# Fitting a nanobody to a Bradyrhizobium DUF6894 protein

The surface this nanobody covers spans a helix, a neighbouring strand and loops rich in charged side chains. It belongs to a DUF6894 domain-containing protein from Bradyrhizobium.

Target sequence: MPRYFFHVTHKRRELDREGYELPDEHAAWKEATVTAGQILQGLHGKLTPDREWRIEVVDESRNTLYVLRINAEKRT

Starting nanobody: QLQLVESGGGLVQAGGSMRLSCAASRNIPVYFWGWHRQAPGKQRELVAKILFRLELYADSVKGRFTISRDNTKNTVYLQMNSLKVEDTAVYYCAAVSTDDFYKYWGQGTQVTVSS

Predicted structure:
Amino acid sequence: MPRYFFHVTHKRRELDREGYELPDEHAAWKEATVTAGQILQGLHGKLTPDREWRIEVVDESRNTLYVLRINAEKRT
Amino acid sequence: QLQLVESGGGLVQAGGSMRLSCAASRNIPVYFWGWHRQAPGKQRELVAKILFRLELYADSVKGRFTISRDNTKNTVYLQMNSLKVEDTAVYYCAAVSTDDFYKYWGQGTQVTVSS
């Protein structure tokens, strides 16, 4: 199976050094969306306004396939 | 502060089984859990890692070890089957929280596999 890497950045960059075997890019994208939802839920409103967090999906050839970005801003 | 407490280590015969547990000191969301081990004279190595739905194993333990998590108890487990003498090490749990993405380590638990 192909291997995909999920790098997360929020305050810190968490590199996925090992990766995960998944059937294809579609499966990797689905896991990225699940991961994003679970991270967002786990923050419980601690998402820092004016700071992006993101998940990057990378393949074995180091191609970035997807970038999921979440931003929050406080409106004055 | 987040503290990780391992339990379940000890002495076991080769071919035997053992289950390690690691619990977080407070109820916070964990991004991923990991189990690492360090044998005498060797560097610490990753044994297994679990995200929300994805599991990863070192080749040396694949098919013998199973990682699992219980989010309601803030606990990770490592089921170790078909143990070999080379599995002898101090086993450390690790967690990365979604709060800060800082990696926290437990104190370690000794696993000794005798022939």
């Amino acid at each position: 199976m192909p291997r995909y890497f999920f790098h997360v950045t929020h305050k810190r960059r968490e590199l996925d050094r090992e990766g995960y075997e998944l059937p294809d890019e579609h499966a990797a994208w689905k896991e990225a969306t699940v991961t994003a939802g679970q991270i967002l839920q786990g923050l419980h409103g601690k998402l820092t306004p004016d700071r992006e967090w993101r998940i990057e999906v990378v393949d074995e050839s180091r191609n970035t396939l997807y970038v999921l970005r979440i931003n929050a801003e406080k409106r004055t | 502060q987040l503290q990780l407490v391992e339990s379940g280590g000890g002495l076991v015969q080769a071919g035997g089984s053992m289950r390690l547990s690691c619990a977080a000191s407070r109820n916070i969301p964990v991004y991923f859990w990991g189990w690492h081990r360090q044998a005498p004279g060797k560097q610490r190595e990753l044994v297994a890692k679990i995200l929300f739905r994805l599991e990863l194993y070192a080749d040396s333990v694949k098919g013998r070890f199973t990682i699992s998590r219980d989010n309601t108890k803030n606990t990770v487990y490592l089921q170790m089957n078909s143990l070999k003498v080379e599995d002898t090490a101090v086993y450390y749990c690790a967690a990365v929280s979604t709060d800060d993405f800082y990696k926290y380590w437990g104190q370690g638990t000794q696993v000794t596999v005798s022939s």

All structures and binding changes here are computed, with nothing measured in the lab. Numbering is sequential along each chain, without an antibody scheme. Edits are always to the binder, whose three binding loops are CDR1, CDR2 and CDR3. Each candidate is built on the running best and compared with it.

## CDR2 against the loop and helix

Binder Leu56 rests against target Glu18 and Tyr20. Is Leu56Tyr likely to harm binding?

Result: No, it is predicted to help, and this candidate becomes the running best. Tyr56 keeps both partners, and binder Lys49 now packs against them too, while binder Lys62 nears the like-charged target Arg3. The broader aromatic side chain may organize this patch better.

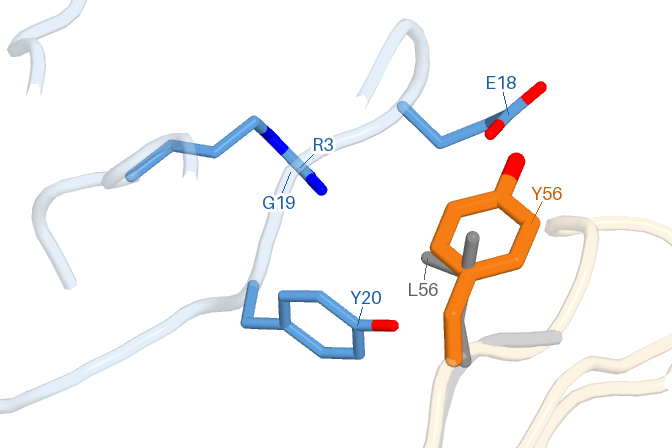
Leu56Tyr, with the old side chain gray, the new one orange, and target Arg3, Glu18, Gly19 and Tyr20 blue. Each close-up shows one of several predicted models, with close polar atoms joined by dashes; some don't hold up in repeat predictions, and the text doesn't count them.

Binder Glu55 only grazes target Tyr20. Is the Glu55Thr variant predicted to bind less well than the running best?

Result: No, comparable binding is predicted, so Glu55 stays. Threonine is just as peripheral, which probably explains the indifference.

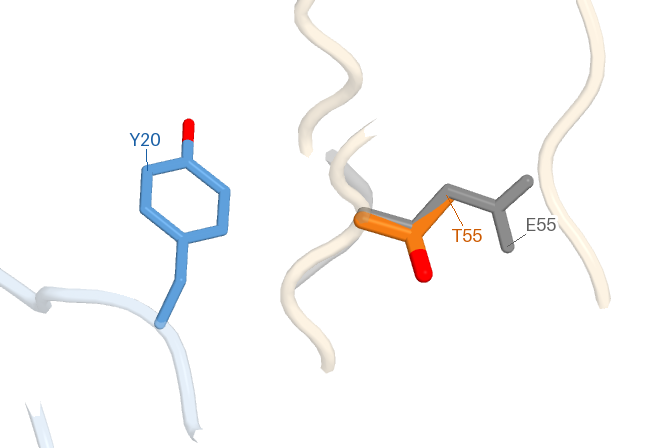
Glu55Thr beside target Tyr20.

Binder Phe52 lies along target Thr35, Gln38 and Ile39, and binder Tyr56 meets target Glu18 and Tyr20. In the model, does Phe52Tyr + Tyr56Phe tighten or loosen the complex?

Result: Neither; the modelled complex is about as tight, and the pair is dropped. Both rings keep their partners, suggesting that the hydroxyls matter little.

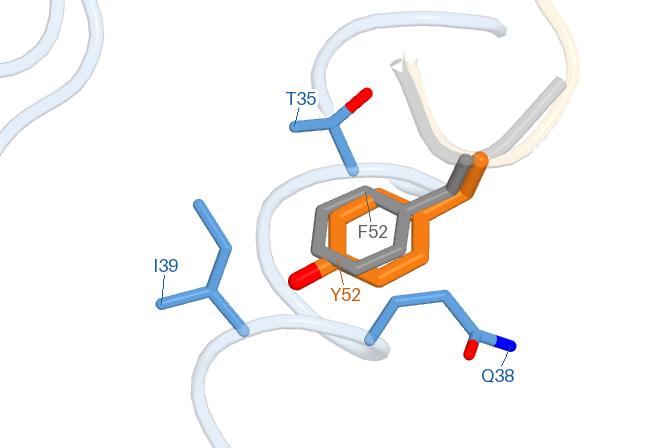
Phe52Tyr with target Thr35, Gln38 and Ile39.

Is Phe52Tyr alone, at that same helix contact, predicted to bind more tightly than the running best?

Result: No, predicted binding is essentially unchanged, and Phe52 stays. Here tyrosine packs only against target Gln38. The contacts do not explain why this costs nothing.

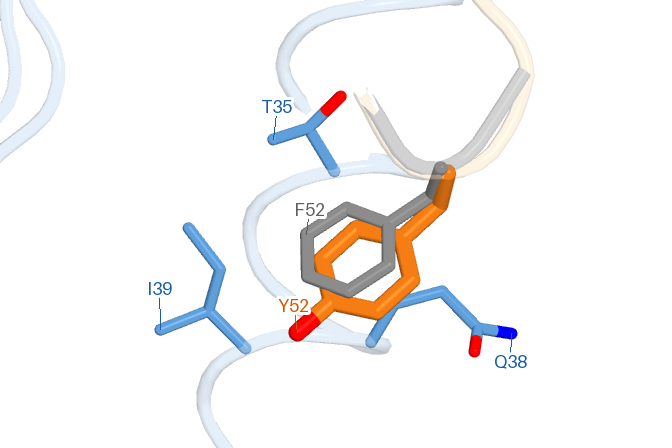
Phe52Tyr as a single edit, near target Thr35, Gln38 and Ile39.

## Between strand and helix, and along the rim

Binder Tyr31 touches target Val8, Glu14 and Ile39. Is Tyr31Lys likely to be harmful to binding?

Result: No, it is predicted to be neutral, and is not kept. Lysine still meets target Val8 and Ile39, presumably through its hydrocarbon stem, but forms no salt bridge with Glu14. Elsewhere, binder Leu51 gains packing with target Thr35, and binder Asp99 with target Lys46.

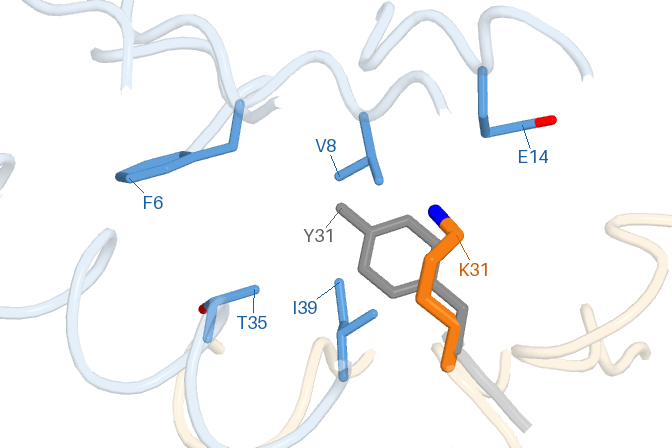
Tyr31Lys among target Phe6, Val8, Glu14, Thr35 and Ile39.

Binder Arg53 forms a salt bridge with target Glu31 and leans on Val34, while binder Tyr102 hardly reaches target Arg12. Would one expect Arg53Tyr + Tyr102Asp to bind less well?

Result: No, similar binding is expected, and neither edit is adopted. Tyr53 keeps only target Val34, Asp102 pairs with target Arg12, and binder Tyr31 picks up target Thr35. The new salt bridge may offset the lost one, or both may matter little.

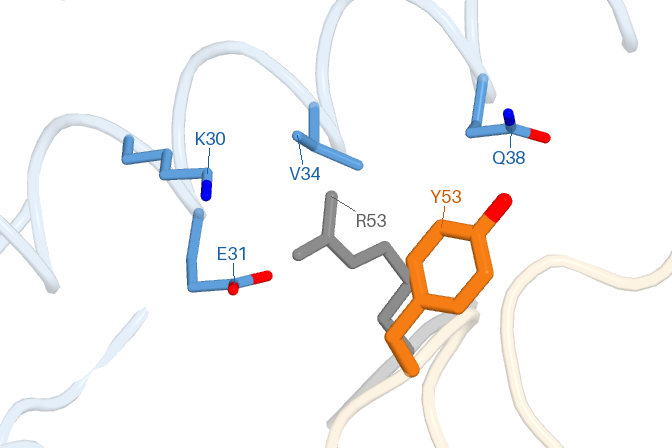
Arg53Tyr near target Lys30, Glu31, Val34 and Gln38.

Binder Tyr31 still sits against target Val8, Glu14 and Ile39. Does Tyr31Leu tighten or loosen the modelled complex?

Result: It tightens the modelled complex greatly and joins the running best. Leucine contacts target Val8 and Ile39. Binder Leu51 gains target Thr35, binder Thr98 shifts from target Ile39 to Trp53, and binder Phe101 adds a backbone hydrogen bond to target Arg12. A compact, nonpolar side chain probably suits this greasy spot better than bulky tyrosine or charged lysine.

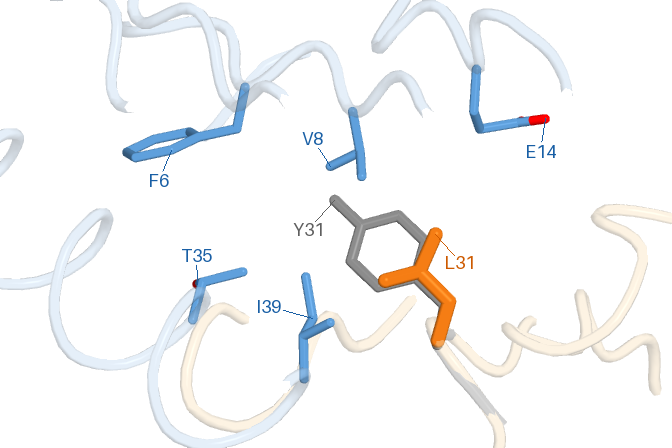
Tyr31Leu among target Phe6, Val8, Glu14, Thr35 and Ile39.

## Along the helix and beside it

Binder Leu54 nestles among target Phe6, Tyr20, Leu22 and Glu31. Is the Leu54Met variant computed to bind more tightly?

Result: No, computed binding is much the same, so leucine remains. Methionine loses target Leu22 but holds the others, apparently enough for another nonpolar side chain to serve.

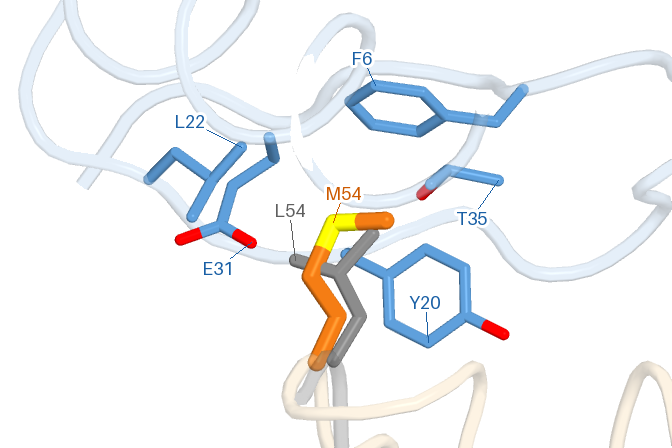
Leu54Met with target Phe6, Tyr20, Leu22, Glu31 and Thr35.

Binder Phe32 contacts target Glu14, and binder Thr98 contacts target Trp53. Is Phe32Leu + Thr98Ile likely to hurt binding?

Result: No, it is predicted to be beneficial, and both edits carry forward. Leu32 keeps target Glu14, and Ile98 settles against target Ile39 and Leu43, although binder Phe101 loses its backbone hydrogen bond to target Arg12. Hydrophobic contact with the helix is a plausible reason, but neither edit can be credited separately.

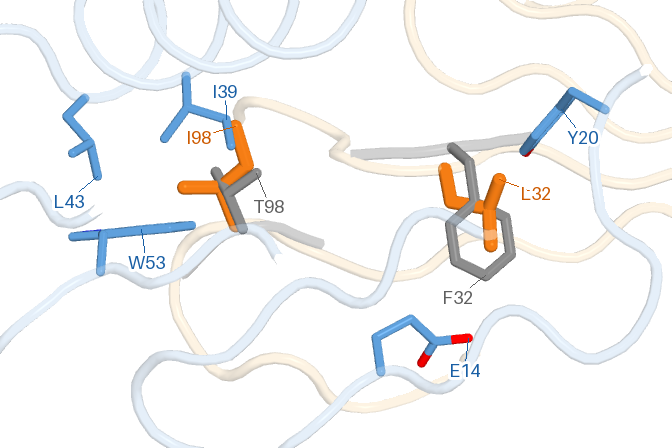
Phe32Leu + Thr98Ile with target Glu14, Tyr20, Ile39, Leu43 and Trp53.

Binder Pro29 sits on target Gly42, and binder Leu51 on target Tyr20 and Thr35. Would Pro29Asp + Leu51Met be expected to bind less well?

Result: No, about equal binding is expected, and the running best stands. Both positions keep their partners, while Asp29 adds a hydrogen bond to target His44 and Met51 reaches target Phe6 and Val8. The costs of stripping water from aspartate and restraining methionine may cancel these gains.

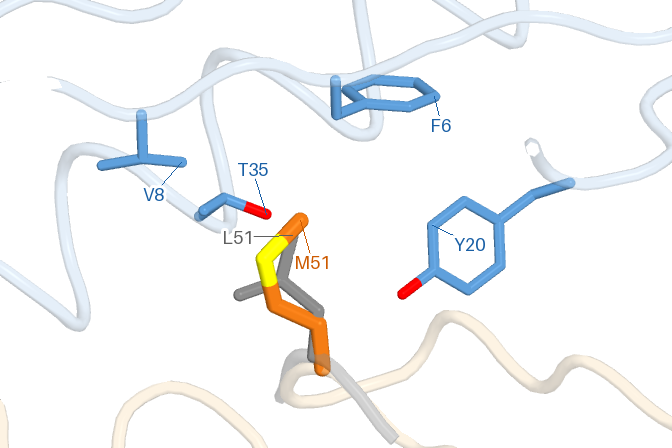
Leu51Met with target Phe6, Val8, Tyr20 and Thr35.

Pro29Asp + Leu54Met changes the proline on target Gly42 and the leucine among target Phe6, Tyr20, Leu22 and Glu31. Does it tighten or loosen the computed complex?

Result: Neither, by prediction, so both edits are set aside. Asp29 again hydrogen-bonds to target His44, and Met54 again loses target Leu22. Since Leu54Met alone is neutral, the added bond seems worth little.

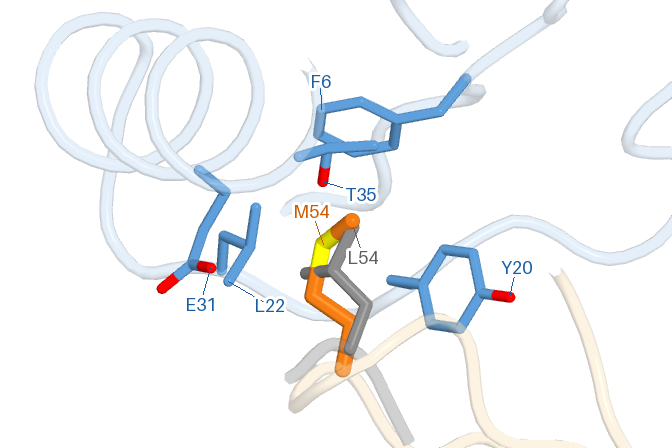
Leu54Met, from the paired edit, near target Phe6, Tyr20, Leu22 and Glu31.

Binder Glu55 remains at the fringe of target Tyr20. On the updated running best, is Glu55Thr predicted to bind more tightly?

Result: No, predicted binding again holds level, and the edit is dropped. Threonine only brushes that ring, so the intervening edits appear to give this position no new role.

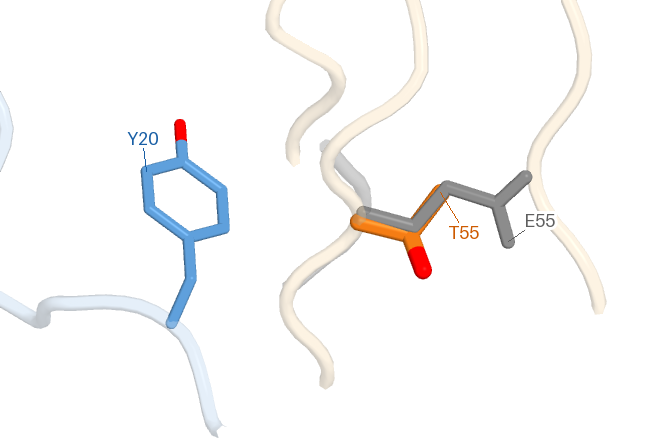
Glu55Thr and target Tyr20.

Binder Leu54 meets target Phe6, Tyr20, Leu22 and Glu31, while binder Tyr102 skims target Arg12. Is Leu54Ile + Tyr102Ile likely to impair binding?

Result: No, it is predicted to be neutral and is not retained. Ile54 loses only target Leu22, and Ile102 stays marginal. Binder Leu51 and Arg53 gain packing with target Phe6 and Glu31, respectively. Binder Phe52 loses target Ile39, and binder Asp99 its backbone hydrogen bond to target Lys11. These shifts may balance out.

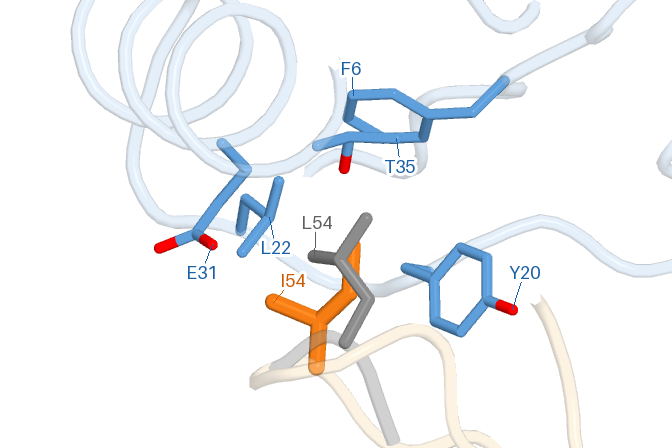
Leu54Ile with target Phe6, Tyr20, Leu22, Glu31 and Thr35.

Binder Leu51 touches target Tyr20 and Thr35. Would one expect Leu51Met alone to bind less well?

Result: No, comparable binding is expected, and Leu51 stays. Methionine trades target Thr35 for Phe6, while binder Leu32 loses target Glu14. The longer side chain seems merely to redistribute the packing.

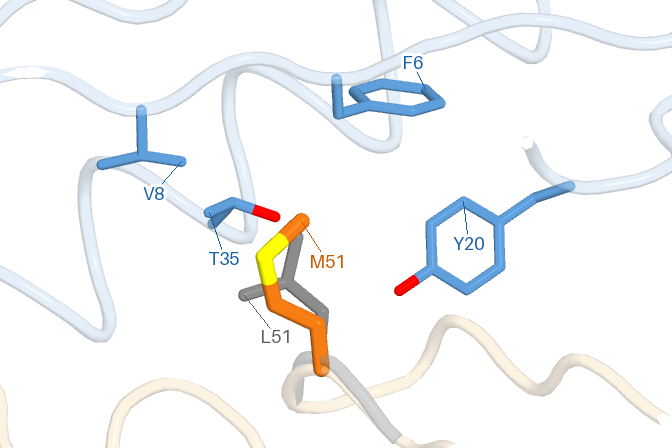
Leu51Met as a single edit, near target Phe6, Val8, Tyr20 and Thr35.

Leu54Asn puts an amide where leucine meets target Phe6, Tyr20, Leu22 and Glu31. In the model, does it tighten or loosen the complex?

Result: It loosens the modelled complex and is rejected. Asparagine hydrogen-bonds to target Glu31 but loses Phe6 and Leu22. Methionine and isoleucine give up target Leu22 harmlessly, so the likelier causes are the lost Phe6 contact and a polar group in oily surroundings.

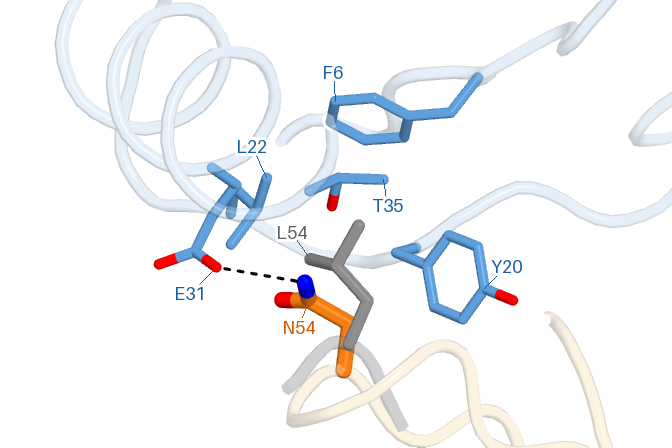
Leu54Asn with target Phe6, Tyr20, Leu22, Glu31 and Thr35.

Leu54His replaces the same leucine, in the same cluster, with a ring. Is this variant predicted to bind more tightly?

Result: No, predicted binding is far weaker, and Leu54 stays. Histidine keeps target Leu22 and hydrogen-bonds to Glu31, yet it too loses Phe6. Binder Leu31 and Leu32 also part from target Glu14, and binder Leu51 from target Thr35. A rigid polar ring may unseat neighbouring contacts, which would explain the larger penalty.

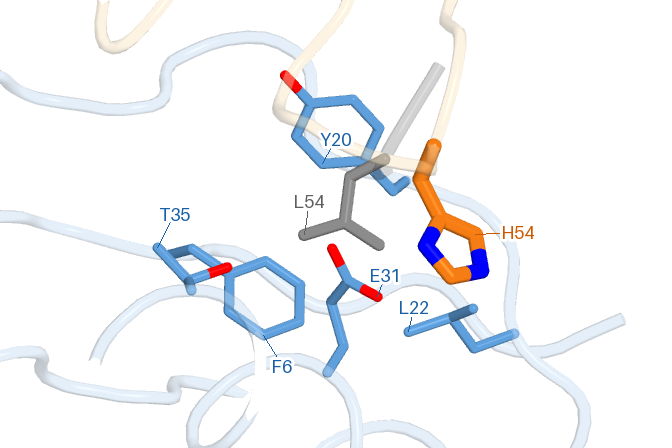
Leu54His with target Phe6, Tyr20, Leu22, Glu31 and Thr35.

## The target's charged loop

Binder Lys103 has no lasting contact with the target. Is Lys103Arg likely to harm binding?

Result: No, it is predicted to be neutral, and lysine is kept. Arginine forms a salt bridge with target Glu14, but competition from water may leave that pairing with little net value.

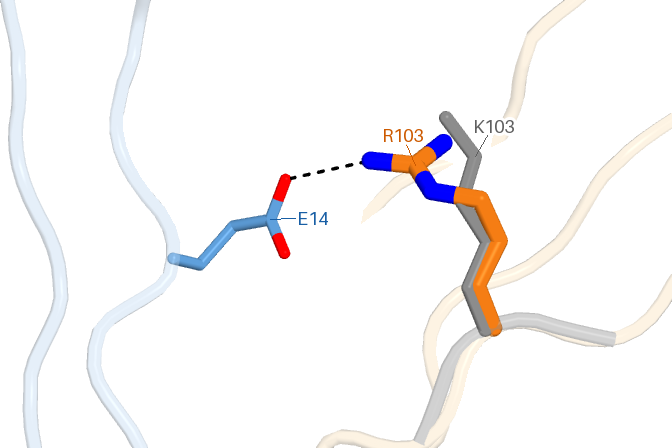
Lys103Arg beside target Glu14.

Binder Leu31 now touches target Val8, Glu14 and Ile39. Binder Lys49 forms salt bridges with target Asp16 and Glu18 and lies against Tyr20. Is the Leu31Val + Lys49Ile variant predicted to bind less well than the running best?

Result: Yes, predicted binding is much weaker, and the pair is discarded. The binder cannot be placed reliably, so its new contacts are unknown. Removing the positive charge beside two acidic residues could be responsible, as could shortening residue 31.

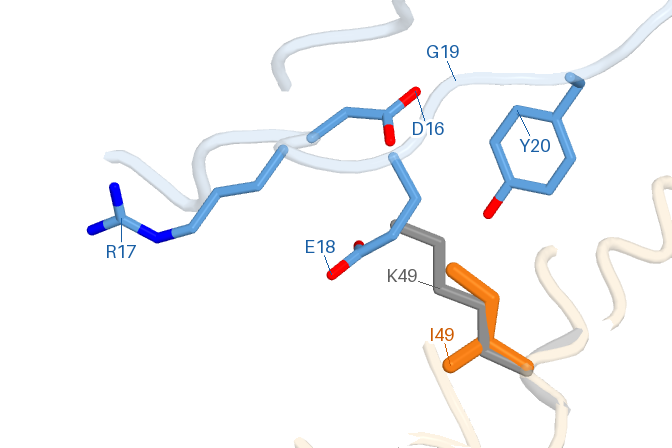
Lys49Ile, laid onto the earlier design's pose, with target Asp16, Arg17, Glu18, Gly19 and Tyr20.

Binder Tyr56 covers target Glu18 and Tyr20, while binder Tyr102 scarcely meets target Arg12. Does Tyr56Phe + Tyr102His tighten or loosen the modelled complex?

Result: Neither; modelled binding is about the same, and the running best stands. Phe56 keeps both partners, again suggesting that the ring matters more than its hydroxyl. His102 packs against target Arg12 and hydrogen-bonds to it, without evident benefit.

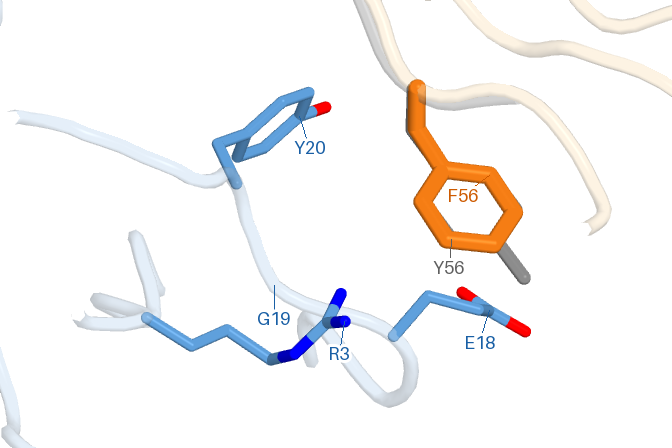
Tyr56Phe with target Arg3, Glu18, Gly19 and Tyr20.

## The whole interface

The best design overall carries Tyr31Leu + Phe32Leu + Leu56Tyr + Thr98Ile. It is predicted to bind far better than the starting nanobody, and its interface is modelled with confidence.

Final sequence: QLQLVESGGGLVQAGGSMRLSCAASRNIPVLLWGWHRQAPGKQRELVAKILFRLEYYADSVKGRFTISRDNTKNTVYLQMNSLKVEDTAVYYCAAVSIDDFYKYWGQGTQVTVSS

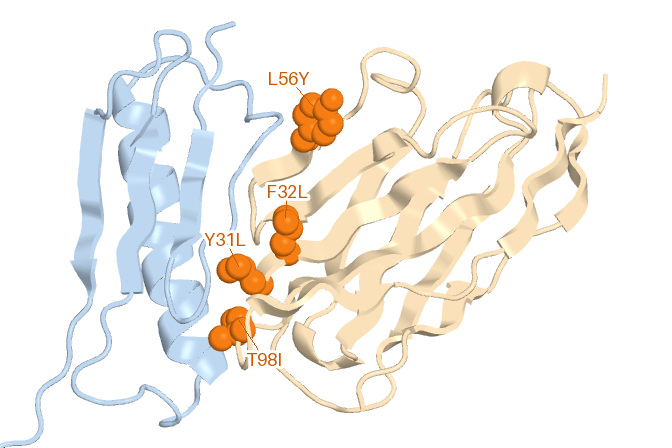
The final complex, with the target pale blue, the binder pale orange and the side chains that differ from the start as orange spheres.

The predictions favor nonpolar side chains between the target's strand and helix. The clearest case is binder position 31, where leucine against target Val8 and Ile39 beats both tyrosine and lysine. Binder position 54 wants a hydrophobic side chain that reaches target Phe6: leucine, with methionine or isoleucine tolerated. Binder Leu32 and Ile98 are favored as a pair, the latter covering target Ile39 and Leu43.

Around this core, the predictions favor an aromatic ring at binder position 56, over target Glu18 and Tyr20, and accept phenylalanine or tyrosine at binder position 52 on the helix. Binder Lys49 is worth keeping opposite target Asp16 and Glu18, though its contribution is never isolated.

Extra hydrogen bonds or salt bridges from binder positions 29, 102 and 103 bring no predicted gain in these candidates. The changes to avoid are polar replacements such as asparagine or histidine at binder position 54, and shortening binder Leu31 while removing the charge of Lys49.